# Reviewing a nanobody against the toxin RelE

The starting design is a 115-residue nanobody (VHH) that has no settled position in models of its complex with the target, the bacterial addiction module toxin RelE. All structures and changes in binding described here are computed, and none is measured in the lab.

Target sequence: MKKIVILPSFERSIRRFTSTEKDRLIITLEKFNDFLVTGRISSGLGFKKIRHDIYEFRIDIRLRVIVKDEDDALYMVLAGTHEDIKRYLKDFS

Starting nanobody: EVQLVESGGGLVQAGESLRLSCAASGSIEEVFLMGWYRQPPGKQREGVAAILSGGGPLYAESVKGRFAISKANAKNTVYLQMNSLRPEDTAVYYCKVLPGNAGYWGQGTQVTVSS

In silico complex, binder last:
Amino acid sequence: MKKIVILPSFERSIRRFTSTEKDRLIITLEKFNDFLVTGRISSGLGFKKIRHDIYEFRIDIRLRVIVKDEDDALYMVLAGTHEDIKRYLKDFS
Amino acid sequence: EVQLVESGGGLVQAGESLRLSCAASGSIEEVFLMGWYRQPPGKQREGVAAILSGGGPLYAESVKGRFAISKANAKNTVYLQMNSLRPEDTAVYYCKVLPGNAGYWGQGTQVTVSS
């Protein structure tokens, strides 16, 4: 299984999460791990490709996680709203 | 693959403390998340606390301020210090590291808190 790396940008993005949002994140990360090992998407995870090598999955209706799939590792890039993700993707062009 | 064994559970009175341990069969330095989960009687498993690689701990709202997660890399062990225990903390407690085997949950350790 490919190595998972948490980027500083991800850590910064979750620092502002409320306690409720952190509760949801803990559950979601376990669901994501199950998906990585089995290839099966659990209900509500919403894992999908959004660009070449860039994927997202859902924490809840508002919040998502961006993952960048590189040859050496899966990078967890940031967690945020749809608008945060759009801003991130715009910077890539 | 890292195998995990939970221990430290027991029967305690409300307001008391317990320290849970999760012994790993191998190095836990490469994992990106180490977490504690619990399954209360008749309910679905829920997240309790986690440590992210290079980051601070995360806690469920219901345990924030009462529980503390920590790790000892040299011992390949994750701990959950549980203070001010309440009857609603009664559950089987499980640890998990990510990445790890999907669907692998050990026997867990039973925590029972009486009023």

Residues are numbered sequentially along each chain, without an antibody numbering scheme. Each mutant is made from the current lead, the best design up to that point, and is compared with it.

## 1. P99T

The CDR3 swap P99T ranks far higher than the start, and this mutant becomes the current lead. The nanobody now takes a defined position, with Thr99 just grazing the target's Lys3, Ile4 and Asn33. Such light contact hardly explains so large a predicted gain. Proline restricts the backbone and lacks an amide hydrogen, so removing it may let CDR3 adopt a shape that fits RelE.

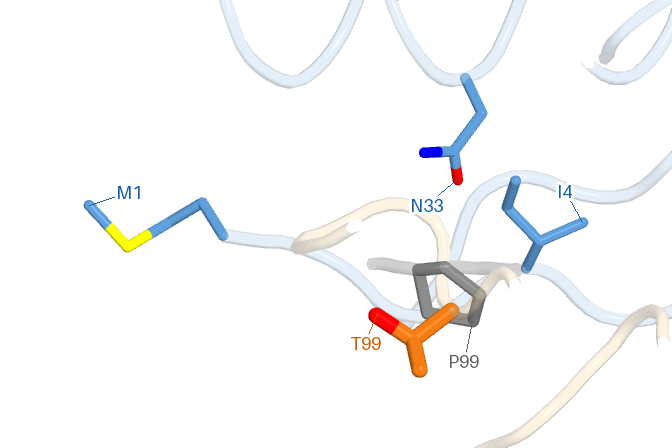
P99T beside target Met1, Ile4 and Asn33, with the old side chain in gray, the new one in orange and the target's residues in blue. Dashes in these pictures mark polar contacts in a single prediction; some don't hold up in repeat predictions, and the text doesn't count them.

## 2. G54Y

G54Y, in CDR2, is predicted to be strongly deleterious and is dropped. In the current lead, Gly54 brushes target Glu11, while with tyrosine there the nanobody can no longer be placed reliably. The ring may be too bulky for the space between the loop and the target.

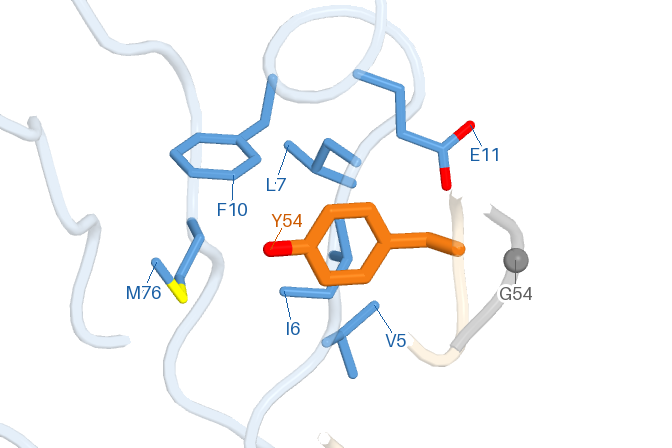
G54Y laid onto the earlier design's pose, near target Ile6, Leu7, Phe10 and Glu11.

## 3. F32D

Swapping F32D in CDR1 brings a large predicted loss, so the phenylalanine stays. The binder's Phe32 rests against target Ile4 and Asn33, spanning a strand and a helix, and the aspartate mutant has no dependable pose. A short, charged side chain probably cannot cover this partly hydrophobic surface, and it would be costly to bury there.

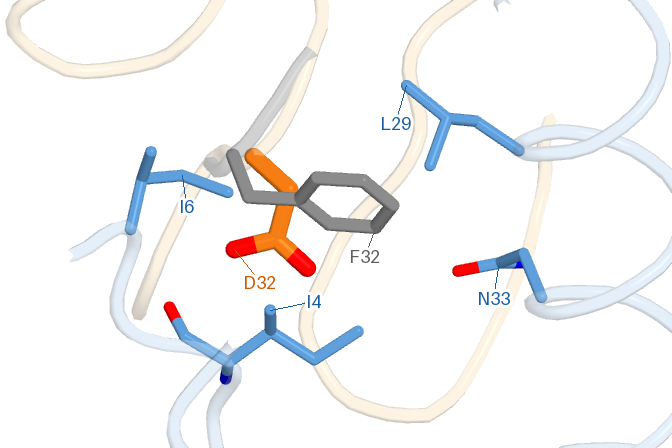
F32D superimposed on the earlier pose, with target Ile4, Ile6, Leu29 and Asn33.

## 4. E30Y, G54Y and K96Y

This mutant puts a tyrosine in each CDR, through E30Y, G54Y and K96Y, and ranks far lower. In the current lead, binder Glu30 lies against target Lys3, Gly54 skims target Glu11, and Lys96 forms a salt bridge with the target's own Glu30. No clear pose survives, and none of the swaps is kept. G54Y already has this effect alone, so the result says little about the other two.

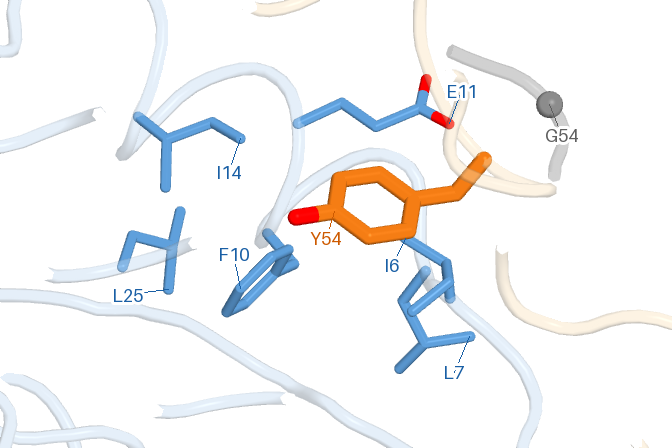
G54Y overlaid on the earlier pose, among target Ile6, Phe10, Glu11 and Ile14.

## 5. F32I, G54T and K96G

Together, F32I, G54T and K96G are expected to hurt badly, and the current lead stands. The mutant gives up the ring that meets target Ile4 and Asn33, adds a side chain near target Glu11, and removes the charge paired with target Glu30. Its placement becomes uncertain, and the loss cannot be assigned to any one swap.

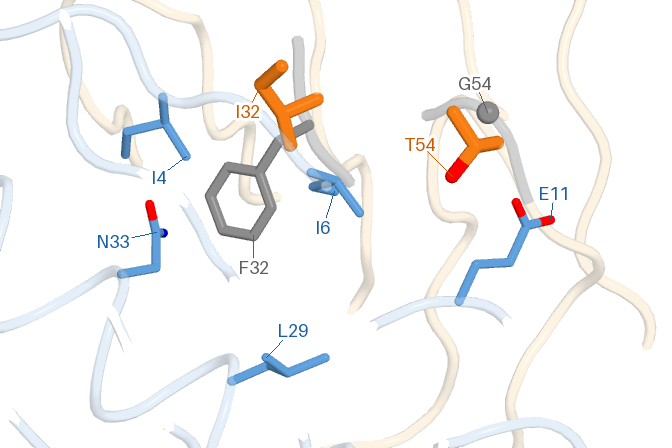
F32I and G54T with target Ile4, Ile6, Glu11, Leu29 and Asn33.

## 6. G56T, L98M and G100A

G56T in CDR2, with L98M and G100A in CDR3, gives a large predicted gain, and all three swaps enter the current lead. Gly56 has no consistent partner, whereas Thr56 touches target Glu11 and hydrogen-bonds to it. Met98 covers target Glu30 and Asn33, as the leucine does. Position 100 trades a backbone hydrogen bond to target Asn33 for packing along Lys2, Lys3 and Ile4.

Elsewhere, binder Phe32 reaches target Ile6, Leu58 reaches target Leu25, and Lys96 gains a hydrogen bond to target Asn33. Replacing two glycines may steady the loops while adding contact surface, though no single swap can take the credit.

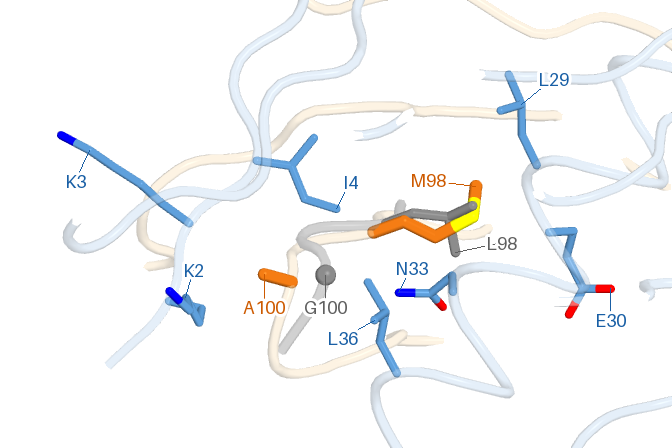
G100A and L98M with target Lys2, Lys3, Ile4, Glu30 and Asn33.

## 7. L33N, A102V and G103D

The mutant carrying L33N in CDR1 and A102V and G103D in CDR3 ranks far worse and is set aside. In the current lead, Leu33 meets target Leu29, the Ala102 backbone hydrogen-bonds to target Asn33, and Gly103 lightly touches target Asn33 and Val37. The mutant finds no convincing position. A polar group against Leu29 or crowding beside the helix could each be responsible.

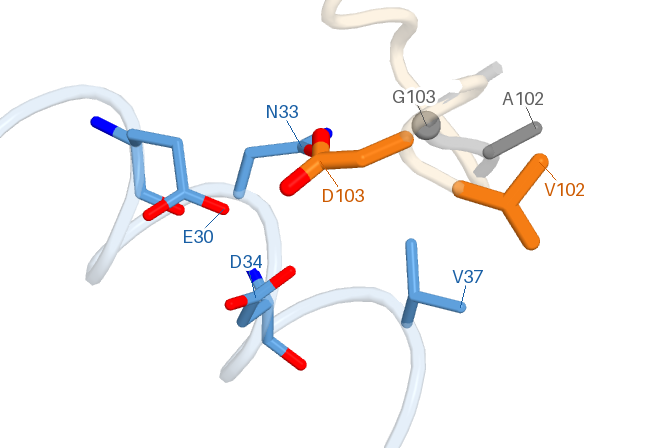
G103D and A102V laid onto the earlier pose, beside target Glu30, Asn33, Asp34 and Val37.

## 8. L52N, L58Q and N101W

Combining L52N and L58Q in CDR2 with N101W in CDR3 is predicted to be highly deleterious, and none is retained. In the current lead, Leu52 sits on target Ile6, Phe10 and Glu11, and Leu58 on target Lys22, Leu25 and Ile26. Binder Asn101 touches target Met1 and hydrogen-bonds to the Lys2 backbone. The defined pose disappears, plausibly because two amides now face largely hydrophobic patches, although the bulky tryptophan may contribute.

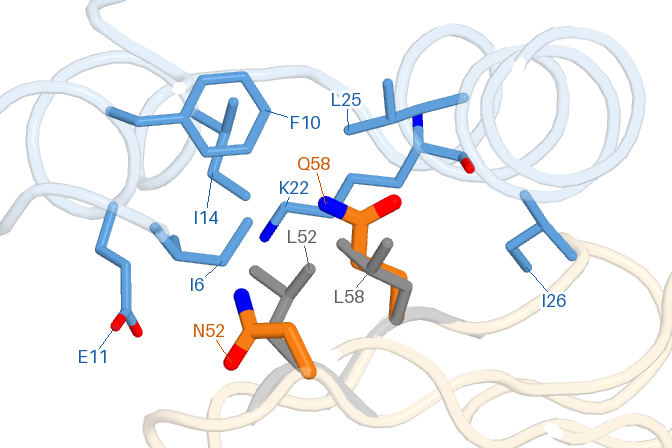
L58Q and L52N overlaid on the earlier pose, with target Ile6, Phe10, Glu11, Lys22, Leu25 and Ile26.

## 9. T56V

T56V, in CDR2, is predicted to be neutral, and the current lead keeps threonine. Valine has nearly the same shape and still lies against target Glu11, but it has no hydroxyl to form the hydrogen bond. That bond therefore seems to add little, perhaps because water can satisfy the glutamate just as well.

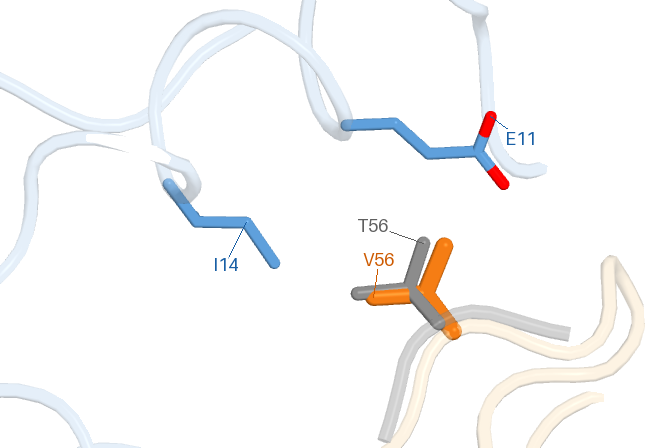
T56V next to target Glu11 and Ile14.

## 10. L52I

With the CDR2 swap L52I, the design ranks far lower, so leucine stays. Leu52 contacts target Ile6, Phe10 and Glu11, while isoleucine keeps only Phe10. Binder Thr56 picks up a backbone hydrogen bond to target Glu11, but Lys96 loses its bond to target Asn33. The two side chains are similarly hydrophobic, which points to shape: branching closer to the backbone appears to fit this patch poorly.

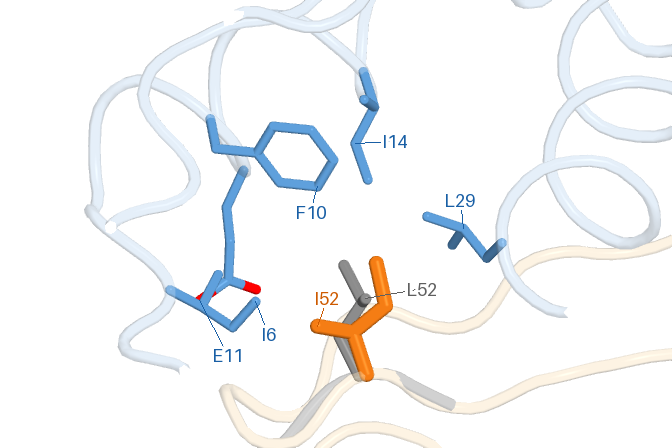
L52I among target Ile6, Phe10, Glu11, Ile14 and Leu29.

## 11. L33A, L58F and A102L

L33A, L58F and A102L, one in each CDR, leave the ranking about level and are not adopted. Ala33 only grazes target Leu29, while Phe58 keeps the old leucine's partners and adds target Ile14 and Leu29. Leu102 preserves the backbone bond to target Asn33. Binder Met98 also reaches target Leu29, and binder Phe32 exchanges target Asn33 for Leu36. Lys96 loses its packing and salt bridge with target Glu30, so new hydrophobic contacts may be offsetting losses elsewhere.

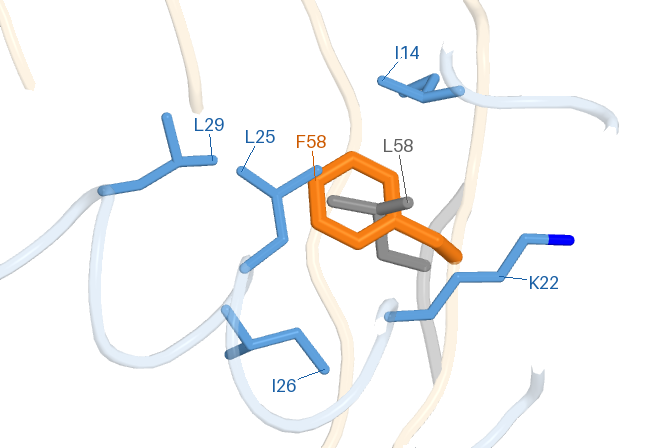
L58F with target Ile14, Lys22, Leu25, Ile26 and Leu29.

## 12. L58I, N101D and A102T

L58I in CDR2, together with N101D and A102T in CDR3, ranks worse, leaving the current lead unchanged. Ile58 keeps the earlier contacts and adds target Ile14, and Thr102 retains the backbone bond to target Asn33. Asp101 still touches target Met1 but no longer bonds to the Lys2 backbone, possibly because its side chain cannot donate a hydrogen bond. Binder Phe32 and Lys96 also lose interactions with target Asn33, and Ala50 leaves target Ile26. The cost may be spread over these small changes.

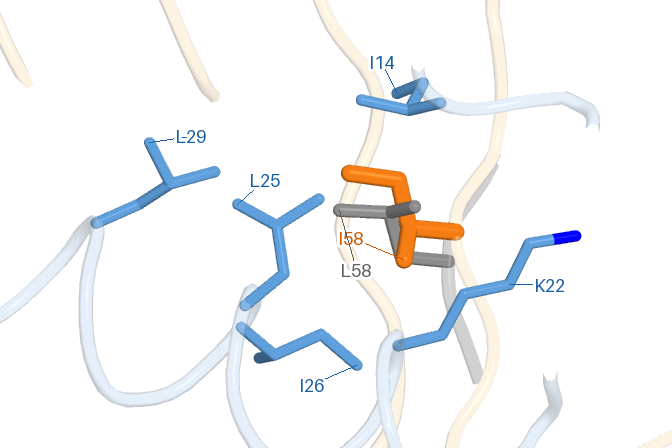
L58I beside target Ile14, Lys22, Leu25, Ile26 and Leu29.

## 13. M98Q

The CDR3 swap M98Q is expected to hurt greatly and is discarded. Met98 lies across target Glu30 and Asn33, and with glutamine the nanobody has no reliable placement. The side chains are similar in length, so polarity is the likely problem. Although its target neighbors are polar, this position seems to need a nonpolar group against the helix.

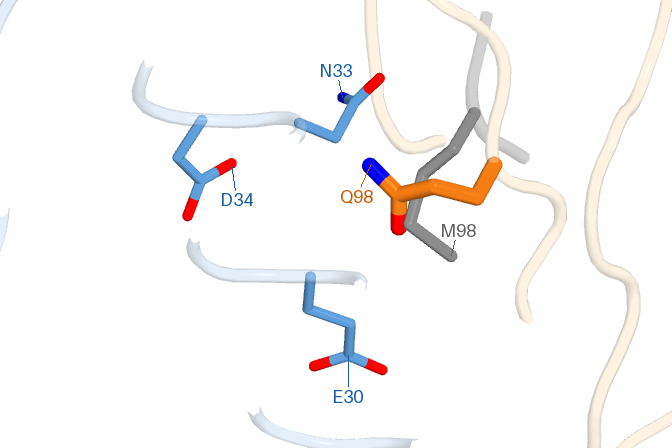
M98Q near target Glu30, Asn33 and Asp34.

## 14. F32L

F32L, in CDR1, produces a large predicted loss and is not carried forward. Leucine holds on to target Ile4 and Ile6 but gives up Asn33. Binder Gly54 and Thr56 gain backbone bonds to target Glu11, while Ala50, Met98 and Ala100 lose contact with target Ile26, Glu30 and Lys2, respectively. Hydrophobicity alone appears insufficient, and an aromatic ring may be needed to span strand and helix.

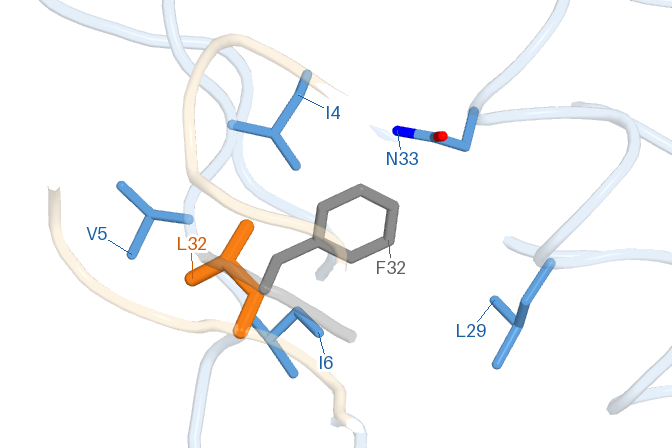
F32L with target Ile4, Val5, Ile6, Leu29 and Asn33.

## 15. G54T

On its own, the CDR2 swap G54T is predicted to be beneficial, and it joins the current lead. Where glycine only skims target Glu11, threonine packs against Ile6 and Glu11 and hydrogen-bonds to the glutamate. The gain comes even though binder Phe32 leaves target Ile6, Leu52 leaves target Phe10, and Lys96 loses a salt bridge with target Asp34.

A methyl and a hydroxyl seem to suit this mixed surface without the bulk of tyrosine. The loss in mutant 5, which carries G54T on an earlier background, therefore more likely stems from F32I, K96G or both.

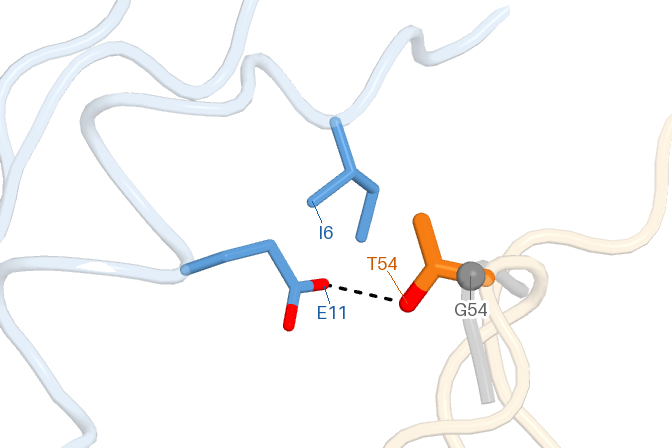
G54T beside target Ile6 and Glu11.

## 16. L33V, K96Q and A100Q

The mutant with L33V in CDR1 and K96Q and A100Q in CDR3 ranks far lower and is dropped. Val33 makes only slight contact with target Leu29. Gln96 lacks both the salt bridge to target Glu30 and the hydrogen bond to Asn33, and Gln100 exchanges target Lys3 for Met1. The hydrogen bonds from binder Asn101 to target Lys2 and from Ala102 to target Asn33 also vanish. CDR3 appears to loosen broadly, but which swap drives this is unresolved.

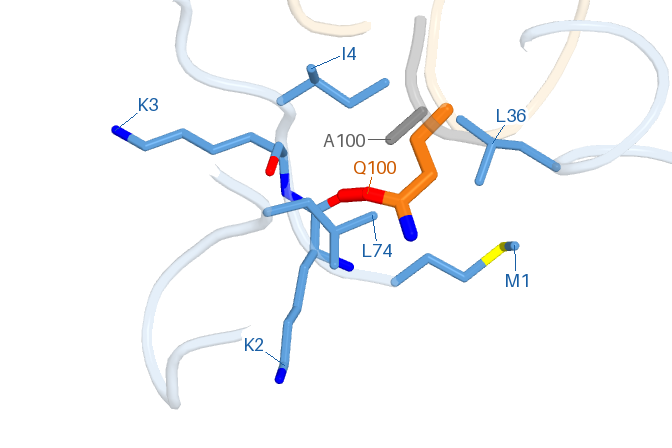
A100Q among target Met1, Lys2, Lys3, Ile4 and Leu36.

## 17. E30N, L33M and N101T

E30N and L33M in CDR1, plus N101T in CDR3, make no appreciable difference to the ranking, so the current lead remains. Binder Asn30 still meets target Lys3, and Met33 still covers target Leu29. Thr101 gives up the packing with target Met1 and the bond to the Lys2 backbone, merely brushing Lys2 and Val37. Unless the swaps compensate for one another, neither that bond nor the charge at binder position 30 is essential.

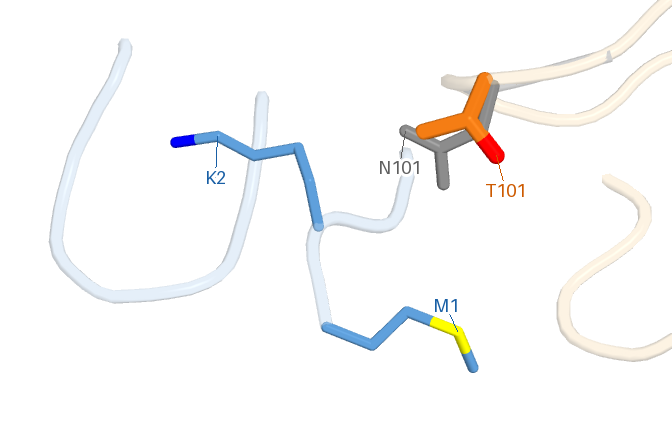
N101T next to target Met1 and Lys2.

## 18. F32W

F32W, in CDR1, is predicted to be neutral, and phenylalanine is retained. In the current lead, the ring contacts target Ile4 and Asn33. Tryptophan spreads over the target's Ile4, Ile6, Leu29, Phe32 and Met76 and hydrogen-bonds to Asn33. Binder Lys96 regains its salt bridge with target Asp34 but loses its bond to Asn33, and Asn101 loses its bond to target Lys2. The result fits a preference for an aromatic ring here, and shows that wider contact need not raise the ranking.

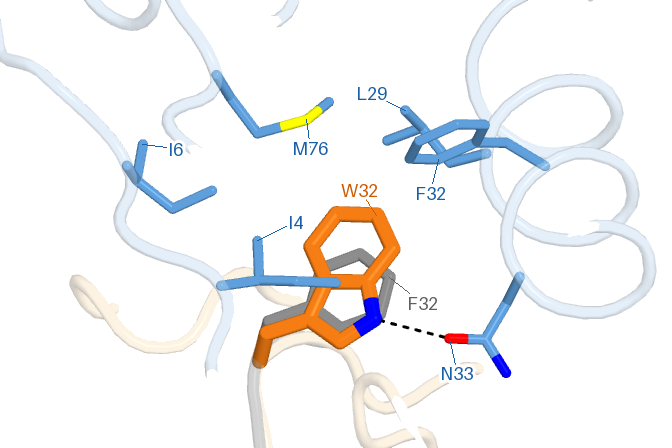
F32W among the target's Ile4, Ile6, Leu29, Phe32, Asn33 and Met76.

## 19. M98Y

The CDR3 swap M98Y ranks far worse, so methionine stays. Tyrosine contacts the same target residues, Glu30 and Asn33, but nearby binder Lys96 loses its packing against the first and its hydrogen bond to the second. In the framework, Glu61 shifts its hydrogen bond from target Thr20 to Ser19. The rigid ring may crowd Lys96, though the contacts do not fully explain the size of the loss.

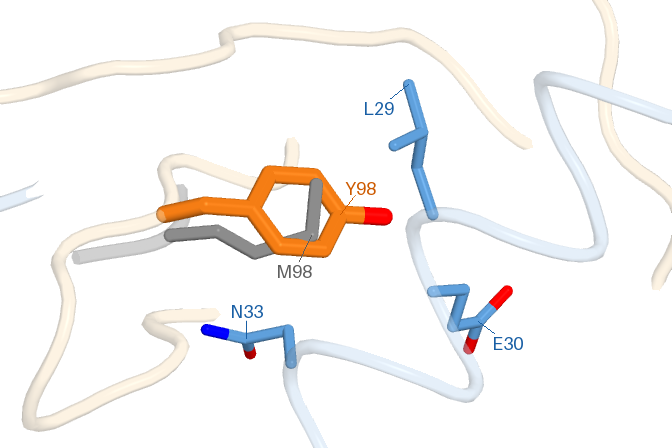
M98Y with target Leu29, Glu30 and Asn33.

## The final design and what RelE wants from a binder

The best design overall is mutant 15, which carries P99T, G56T, L98M, G100A and G54T. It ranks far higher than the start, and its interface is predicted with confidence.

Final nanobody: EVQLVESGGGLVQAGESLRLSCAASGSIEEVFLMGWYRQPPGKQREGVAAILSTGTPLYAESVKGRFAISKANAKNTVYLQMNSLRPEDTAVYYCKVMTANAGYWGQGTQVTVSS

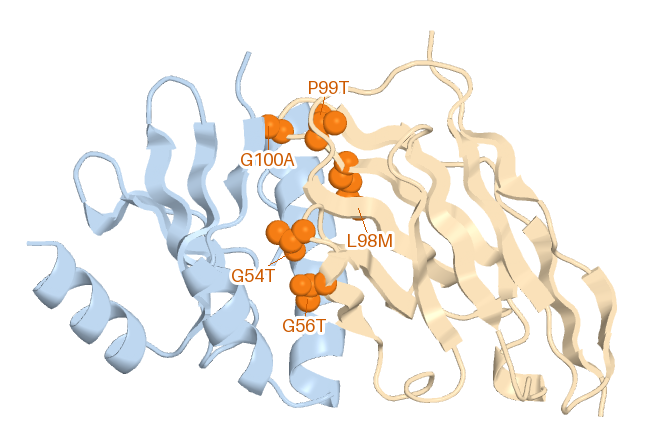
The whole final complex, with RelE in pale blue, the nanobody in pale orange and the side chains that differ from the start as orange spheres.

The predictions favor a binder that covers RelE's N-terminal strand, the helical turn around Glu11, and the helix face carrying Ile26, Leu29, Glu30 and Asn33. Target Asn33 is the hub, with hydrogen bonds to binder Lys96 and the backbones of Thr99 and Ala102, and packing from binder Phe32 and Met98. The framework extends the interface, with Tyr37 and Trp105 against target Glu30 and Glu61 beside target Ser19 and Thr20.

On the binder, single swaps give the firmest guidance. They favor an aromatic ring at 32, leucine at 52, a small hydrogen-bonding threonine at 54, a flexible nonpolar side chain such as methionine at 98, and threonine over proline at 99. Threonine and valine serve about equally at 56. With less certainty, combined swaps support nonpolar residues at 33 and 58, alanine at 100 and lysine at 96. Every mutant lacking that lysine ranks far lower, although its salt bridge to target Glu30 is lost in one neutral mutant.

The predictions argue against aspartate or leucine at binder position 32, isoleucine at 52, tyrosine at 54, and glutamine or tyrosine at 98. At these positions they favor a close match in both shape and polarity, and even a conservative swap can bring a large predicted loss.